# Substitutions in a nanobody against a DUF3168 protein

The target was the DUF3168 domain-containing protein of Tetragenococcus halophilus: MDFINAALPLVKFYNDTLDLFESVRANKLDSGAPLPALMVKQVDRTTIQLLVRADDDIEAMNLCEFIGNDIKRNFDRVKGINIFDIDFQTTPTPDLDEETDKPECWCYLDIKYFEN

The starting nanobody, numbered sequentially along the chain, was: QVQLVESGGGLAKPGGSLRLSCVATGTVFGLATLGWYRQAPGKDRELVAEITSGGSTNYADSVKGRFTISRDDAKNAVYLQMSDLKSEDTAVYYCNINVKIPASGRTVELNYWGQGTRVTVSS

Folding the sequences together gives this model.
């Protein structure tokens, strides 16, 4: 069974369509990434991590909640995503990036694939 | 990037009807508030109607009962049905996509505007 990466289509989609984030990246954010920044990481076959880093903690939390909800509502518009459904596994959780001391907020999303 | 294209403007007589359409190229956030604004010559741009992602609507008092906003998220479109048109409705009408994200001591706001479509109501 081929692995289907949903994170890369999401990164391309949000880079192409919105000015909400100064940067959108797969897998990690560099310490110098322009903020606010979104990271999308495929953690395993059925799990994606979203992580937002921002200049303030309220912004990070609200952006993380917003983008997770937007993905849930709009994933079927994302070219190449090829999944049946996606929804929150965890609620947005505030955190701090230890390298940059910038506020972050992350959550995990669960993917459901089409049956073969 | 997102681009908004309005259509449906033109010349109408008092009591007439027009339907404005706005289609976004690219994609529209499903959580965005969509709206129509207008600007008459020599006046500030004002809200005409808006519709939230949940379908809640808000109308300027001057158009309540005459105008109806609707959205079709599958088509990336927002519409304004204008009925019982009056000379005071003469303006350039603009389509808007708005996202507001609260932050500490400020709001991160994203606004996309169309180029506008002219509506003229005259006898």

All structures and binding outcomes here are computer predictions, not measurements.

1. V108R, in the nanobody's CDR3, was expected to reduce affinity relative to the starting sequence, which remained the working design. The valine had only grazed target L20 and E59, and with arginine the complex could not be modelled reliably. Such light contacts explain little, though a long, charged side chain may have been hard to accommodate near L20.

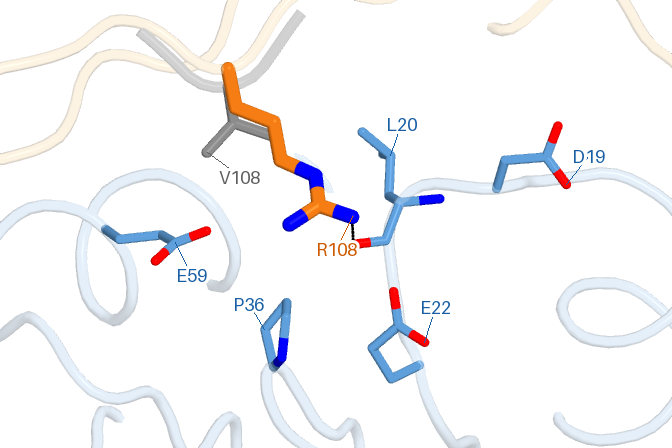
V108R near target D19, L20 and E59, with the old side chain in gray, the new one in orange and target residues in blue. Only one of the repeated predictions is pictured each time, with dashes for its possible hydrogen bonds; a bond that most other predictions lack is treated as absent in the text.

2. L31I, in CDR1, was expected to reduce affinity sharply. The leucine had rested against F66, N69, D70 and R73 on a target helix, whereas the isoleucine candidate had no dependable binding pose. The two residues are equally large and both hydrophobic, so shape was the likely problem: isoleucine branches at the β-carbon, right beside the backbone.

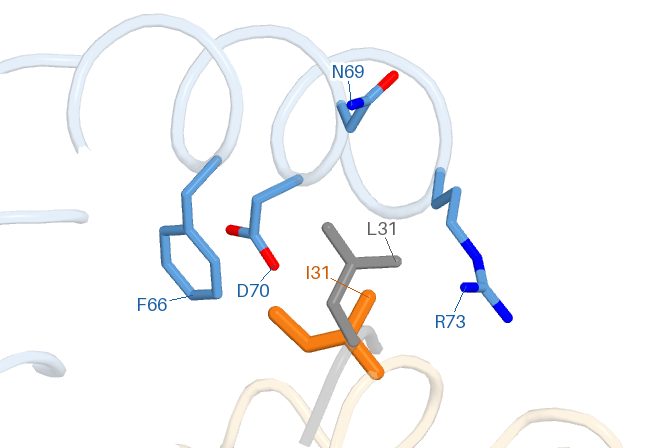
L31I with target F66, N69, D70 and R73.

3. With T27W in CDR1, affinity was expected to stay about the same, and the substitution was not kept. The threonine had contacted target F13 and T17; tryptophan kept F13, reached L18 and D70, and hydrogen-bonded to D70. Nanobody Q1 and V28 gained bonds to target D16 and N74, respectively. However, nanobody F29 came away from target F66, and the backbones of nanobody G30 and D73 lost their bonds to target D70 and R77. The gains and losses apparently cancelled.

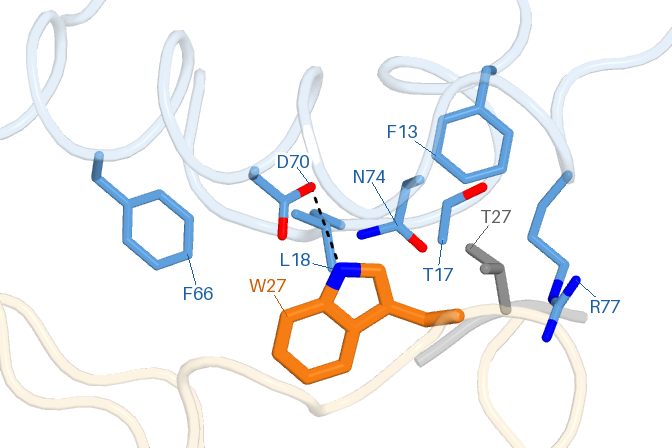
T27W with target F13, T17, L18 and D70.

4. L110I, in CDR3, lowered the expected affinity. The leucine had lain against D19 and L20 in a target loop, and its isomer left the placement of the nanobody uncertain. Hydrophobicity alone was evidently insufficient, and the fit against this loop probably depended on leucine's particular shape.

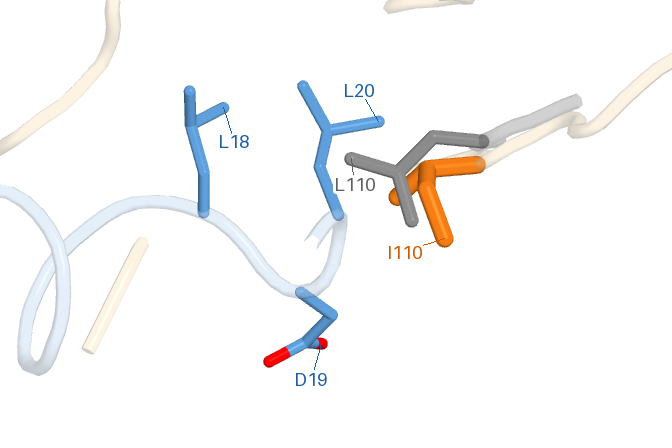
L110I with target L18, D19 and L20.

5. For R106I, in CDR3, a large reduction in affinity was expected. The arginine had formed salt bridges with target D56 and E59, and no credible complex emerged without it. Isoleucine has no way to pair with carboxylates, so it presumably left this acidic patch without a suitable partner.

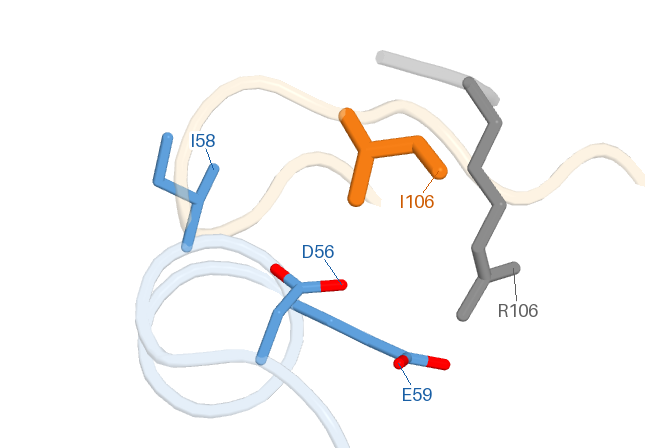
R106I laid onto the earlier design's pose, with target D56, I58 and E59.

6. R106K was expected to reduce affinity, though less severely than isoleucine had. Lysine preserved the positive charge but made no persistent contact with the target, where arginine had bridged D56 and E59. Charge therefore seemed to be only part of the requirement. Arginine's longer reach and broad guanidinium group probably let it engage both carboxylates at once.

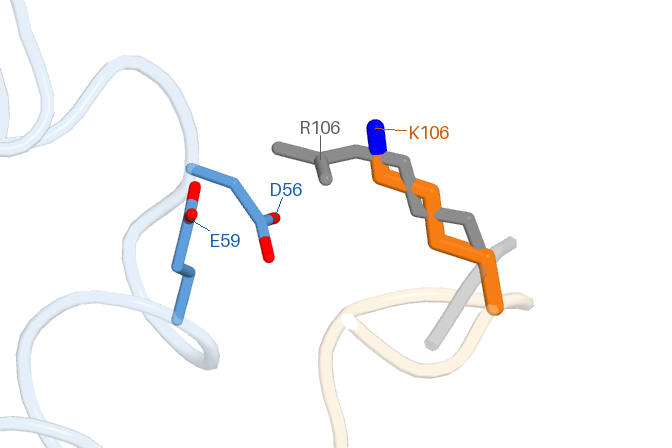
R106K with target D56 and E59.

7. F29Y, in CDR1, was expected to enhance affinity greatly, and this candidate became the working design. The phenylalanine had sat among target L18, L20, F66 and D70, between the loop and the helix. Tyrosine retained all of these, added Y14 and T17, and hydrogen-bonded to the backbone of L18. Nearby, nanobody V2 settled against target T17 and L18, and the backbone of nanobody T27 bonded to T17. The added hydroxyl appeared to supply a polar anchor without sacrificing the ring's hydrophobic packing.

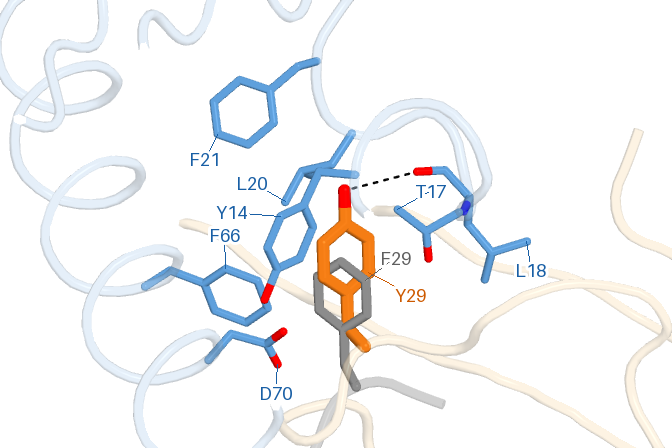
F29Y with target Y14, T17, L18, L20, F66 and D70.

8. G30F, at the next CDR1 position, raised the expected affinity and was carried forward alongside Y29. The glycine had offered only a backbone hydrogen bond to target D70. Phenylalanine kept that bond and laid its ring against R73 and N74. The backbone of nanobody V28 switched its bond from target R77 to N74, while nanobody S53 lost a backbone bond to target R73. Covering more of the helix probably outweighed that loss, since aromatic rings pack well against arginine and amide side chains.

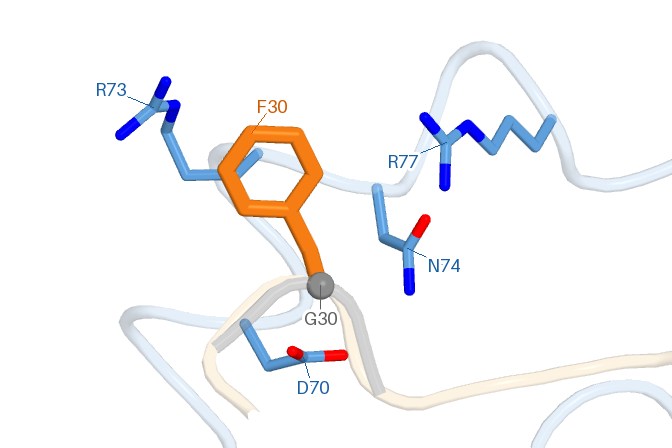
G30F with target D70, R73, N74 and R77.

9. Y29S was expected to reduce affinity drastically compared with the working design. Tyrosine's packing with target Y14, T17, L18, L20, F66 and D70 gave way to a complex with no well-defined arrangement. Serine also carries a hydroxyl, but it is presumably too short to fill that space or reach the L18 backbone in the same way.

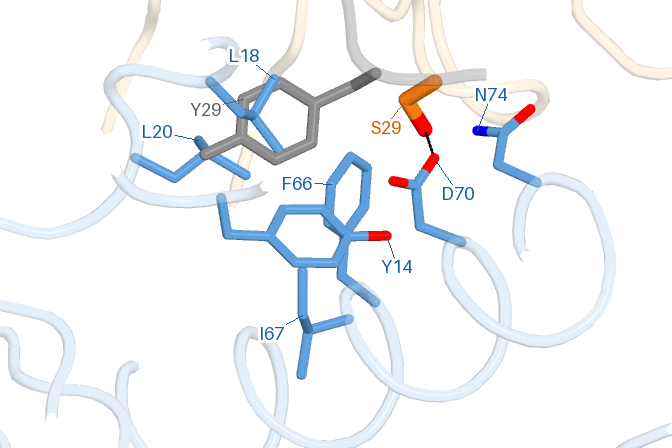
Y29S with target Y14, L18, L20, F66 and D70.

10. A steep fall in affinity was expected from A103Y, in CDR3. The alanine's methyl group had fitted against target E59, and the tyrosine candidate could not be positioned with any certainty. A ring may have crowded this end of the helix, close to where nanobody S104 and R106 held target D56.

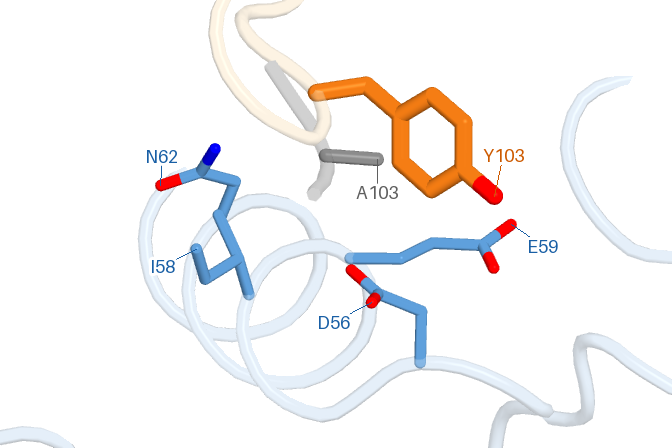
A103Y with target D56, I58, E59 and N62.

11. A103G was expected to reduce affinity. Where alanine had packed against target E59, glycine merely brushed D56, I58 and E59. Nanobody P102 also lost its packing with target N62, and the more distant nanobody T27 lost contact with target D16. Removing the methyl group probably cost a small, close contact and made CDR3 more flexible.

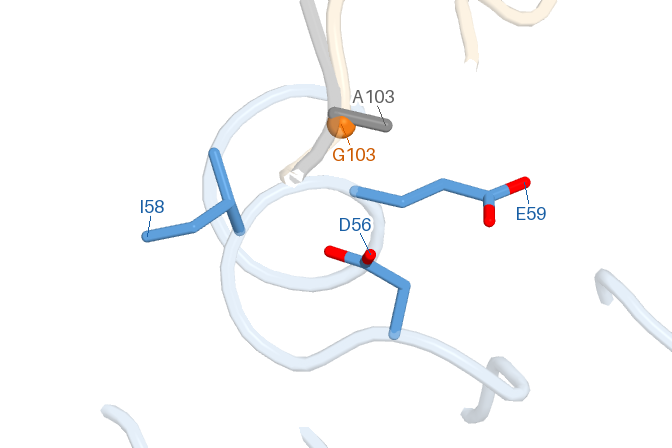
A103G with target D56, I58 and E59.

12. With A103L, the expected affinity dropped a long way. Alanine's contact with target E59 was not replaced by any trustworthy pose. Together with the tyrosine and glycine results, this suggested a narrow size preference: a methyl group was useful, while aromatic and aliphatic bulk were both poorly tolerated.

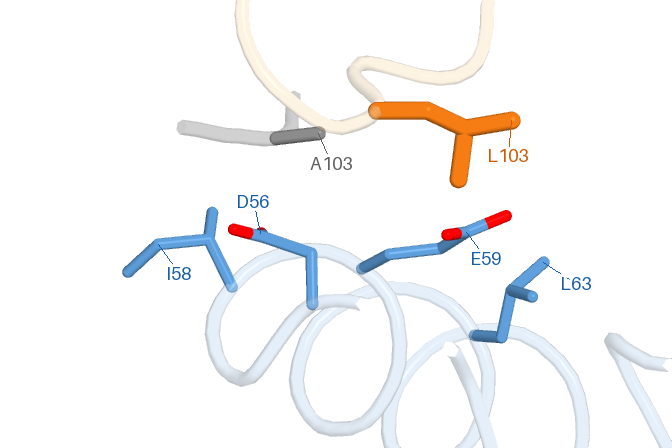
A103L with target D56, I58, E59 and L63.

13. F30E was expected to reduce affinity substantially. The phenylalanine had covered target R73 and N74 while its backbone bonded to D70, and the glutamate candidate yielded no reliable complex. Loss of the ring seemed an incomplete explanation, because glycine had supported a defined interface here. A negative charge close to target D70 may have been unfavorable, despite the neighboring arginines.

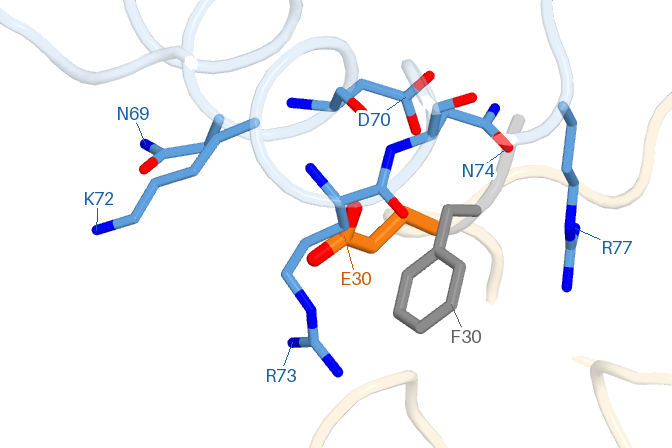
F30E laid onto the earlier design's pose, with target D70, R73, N74 and R77.

14. L110P carried an expected reduction in affinity. In the working design, this leucine lay against target L18 and L20. Proline kept only L20, and nanobody V2 also lost its contact with L18. As with isoleucine, a differently shaped side chain seemed to fit the loop less well, and proline may also have constrained the CDR3 backbone.

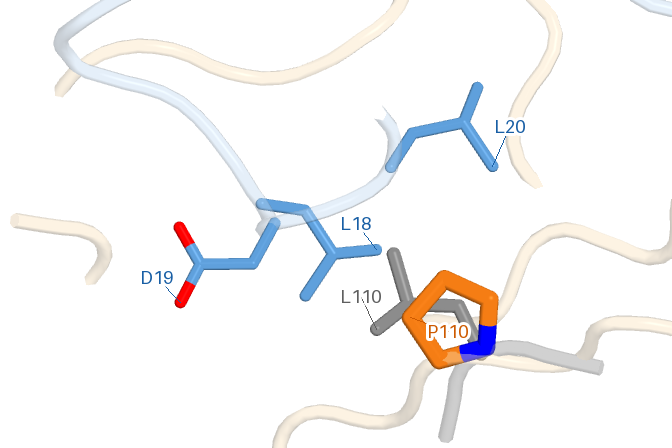
L110P with target L18, D19 and L20.

15. L31T was expected to reduce affinity by a wide margin. The leucine had packed against target F66, N69 and D70, with a backbone bond to D70; threonine retained only F66. Nanobody V2 lost target L18, and nanobody T27 lost both its packing with D16 and its bond to T17. New bonds from nanobody A74 to target R77 and from nanobody Y112 to target D19 did not compensate. Threonine, like isoleucine, is β-branched, which strengthened the inference that this helix surface suited leucine's shape.

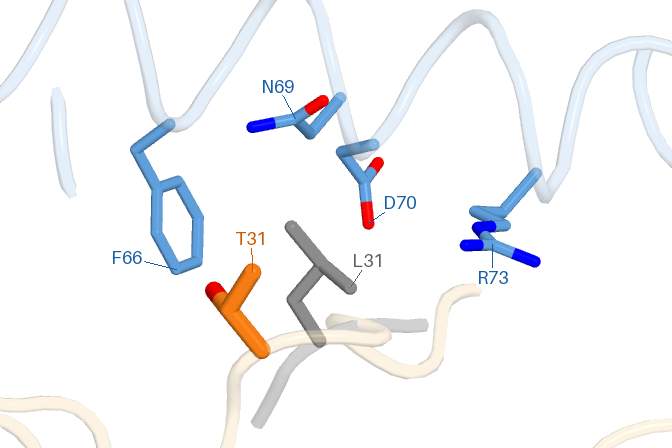
L31T with target F66, N69, D70 and R73.

16. For V28A, in CDR1, the expected loss of affinity was large. The valine's backbone had hydrogen-bonded to target N74, whereas alanine only skimmed D70 and N74. Nanobody V2 and T27 lost the same contacts as in the preceding candidate, although nanobody Q1 gained a backbone bond to target D16 and nanobody L110 reached target D19. Alanine can make the same backbone bonds as valine, so the effect was probably indirect, with the valine side chain helping to hold CDR1 in shape.

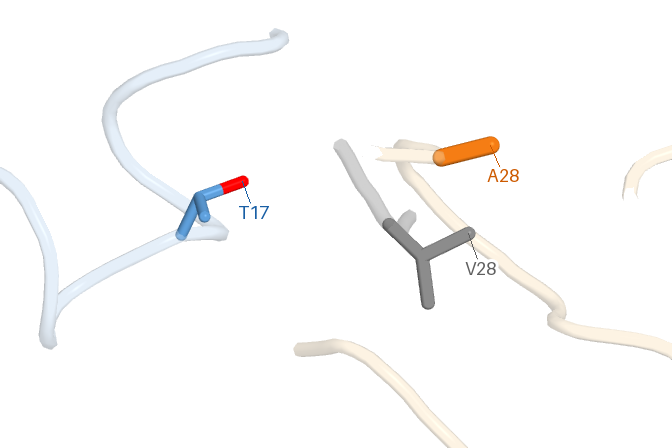
V28A with target T17.

17. T27K was expected to reduce affinity. The threonine had packed against target F13, D16 and T17, with its backbone bonded to T17. Lysine kept the packing with F13 and T17 and formed a salt bridge with D16, but lacked the backbone bond. An exposed ion pair on a flexible side chain often contributes little, and here it may not have repaid that loss.

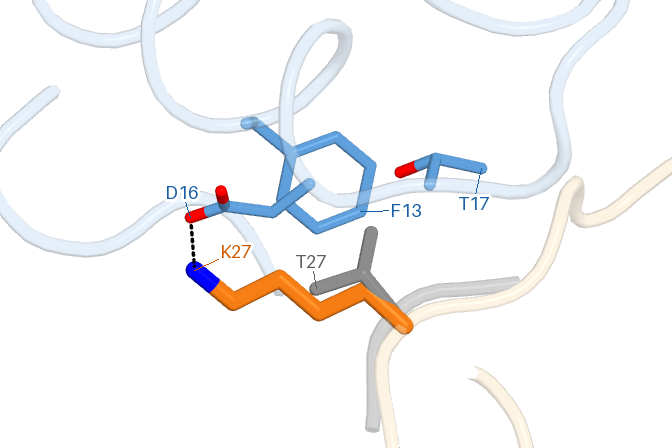
T27K with target F13, D16 and T17.

18. T27S was expected to enhance affinity, and it joined Y29 and F30 in the working design. Serine reproduced threonine's packing with target F13, D16 and T17, as well as the backbone bond to T17. The contacts therefore did not explain the gain. Nor was there a simple size rule, since the much larger tryptophan had been neutral in the starting design.

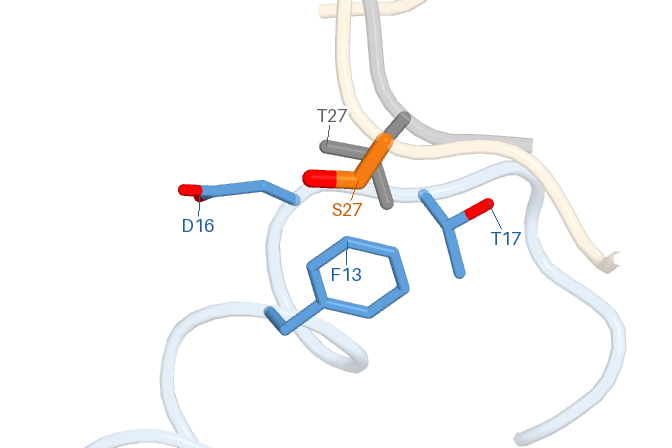
T27S with target F13, D16 and T17.

19. Y29N was expected to reduce affinity severely. The tyrosine had spanned the target from Y14 and the L18 loop to F66 and D70, and asparagine gave no convincing bound pose. As with serine, the capacity to hydrogen-bond apparently could not replace an aromatic ring in this largely hydrophobic site.

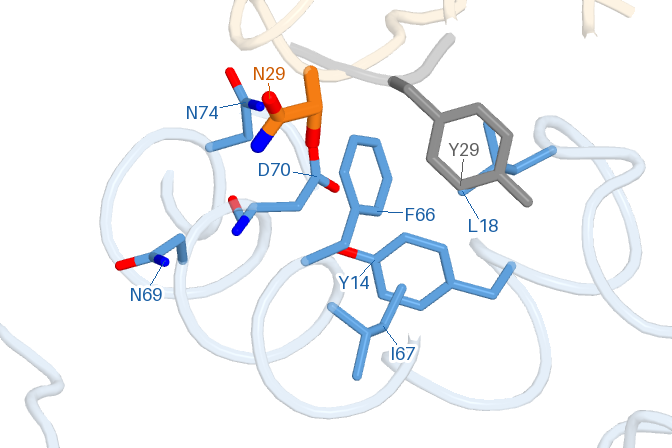
Y29N with target Y14, L18, F66 and D70.

The best design overall was candidate 18, which combined T27S, F29Y and G30F and had a confidently modelled interface and a far higher predicted affinity than the start: QVQLVESGGGLAKPGGSLRLSCVATGSVYFLATLGWYRQAPGKDRELVAEITSGGSTNYADSVKGRFTISRDDAKNAVYLQMSDLKSEDTAVYYCNINVKIPASGRTVELNYWGQGTRVTVSS

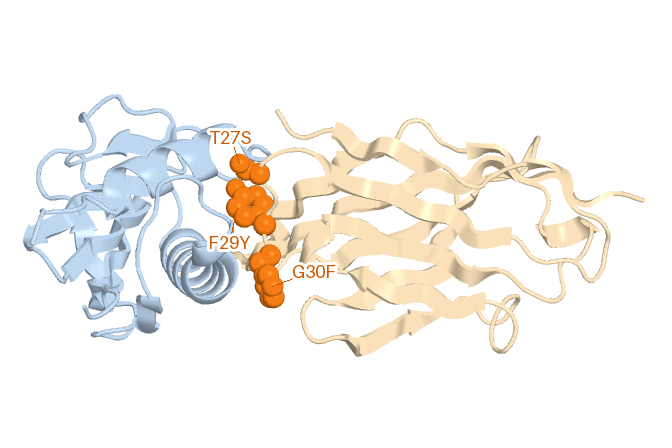
The whole final complex, with the target in pale blue, the nanobody in pale orange and the side chains that differ from the start as orange spheres.

Against this target, the predictions favored an interface carried by CDR1 and CDR3. In CDR1, position 29 called for an aromatic ring, preferably tyrosine, to fill the space between target L18, L20 and F66 and bond to the L18 backbone. Phenylalanine was preferred at 30, over target R73, N74 and R77, and leucine at 31, against F66, N69 and D70. Valine at 28 and serine at 27 completed the loop, with backbone bonds to target N74 and T17, respectively.

In CDR3, the predictions favored alanine at 103 against target E59, arginine at 106 bridging D56 and E59, valine over arginine at 108, and leucine at 110 beside target L18. Nanobody V99 and I101 covered target L20 and F66, and nanobody P102 and S104 bonded to target N62 and D56, but these positions were never varied.

The choices predicted to weaken binding were small polar residues at 29, glutamate at 30, β-branched residues at 31, alanine at 28, lysine at 27, and either bulk or glycine at 103. Even conservative replacements of R106 and L110 were disfavored, which suggested that the target required a matching side-chain shape as well as matching charge or hydrophobicity.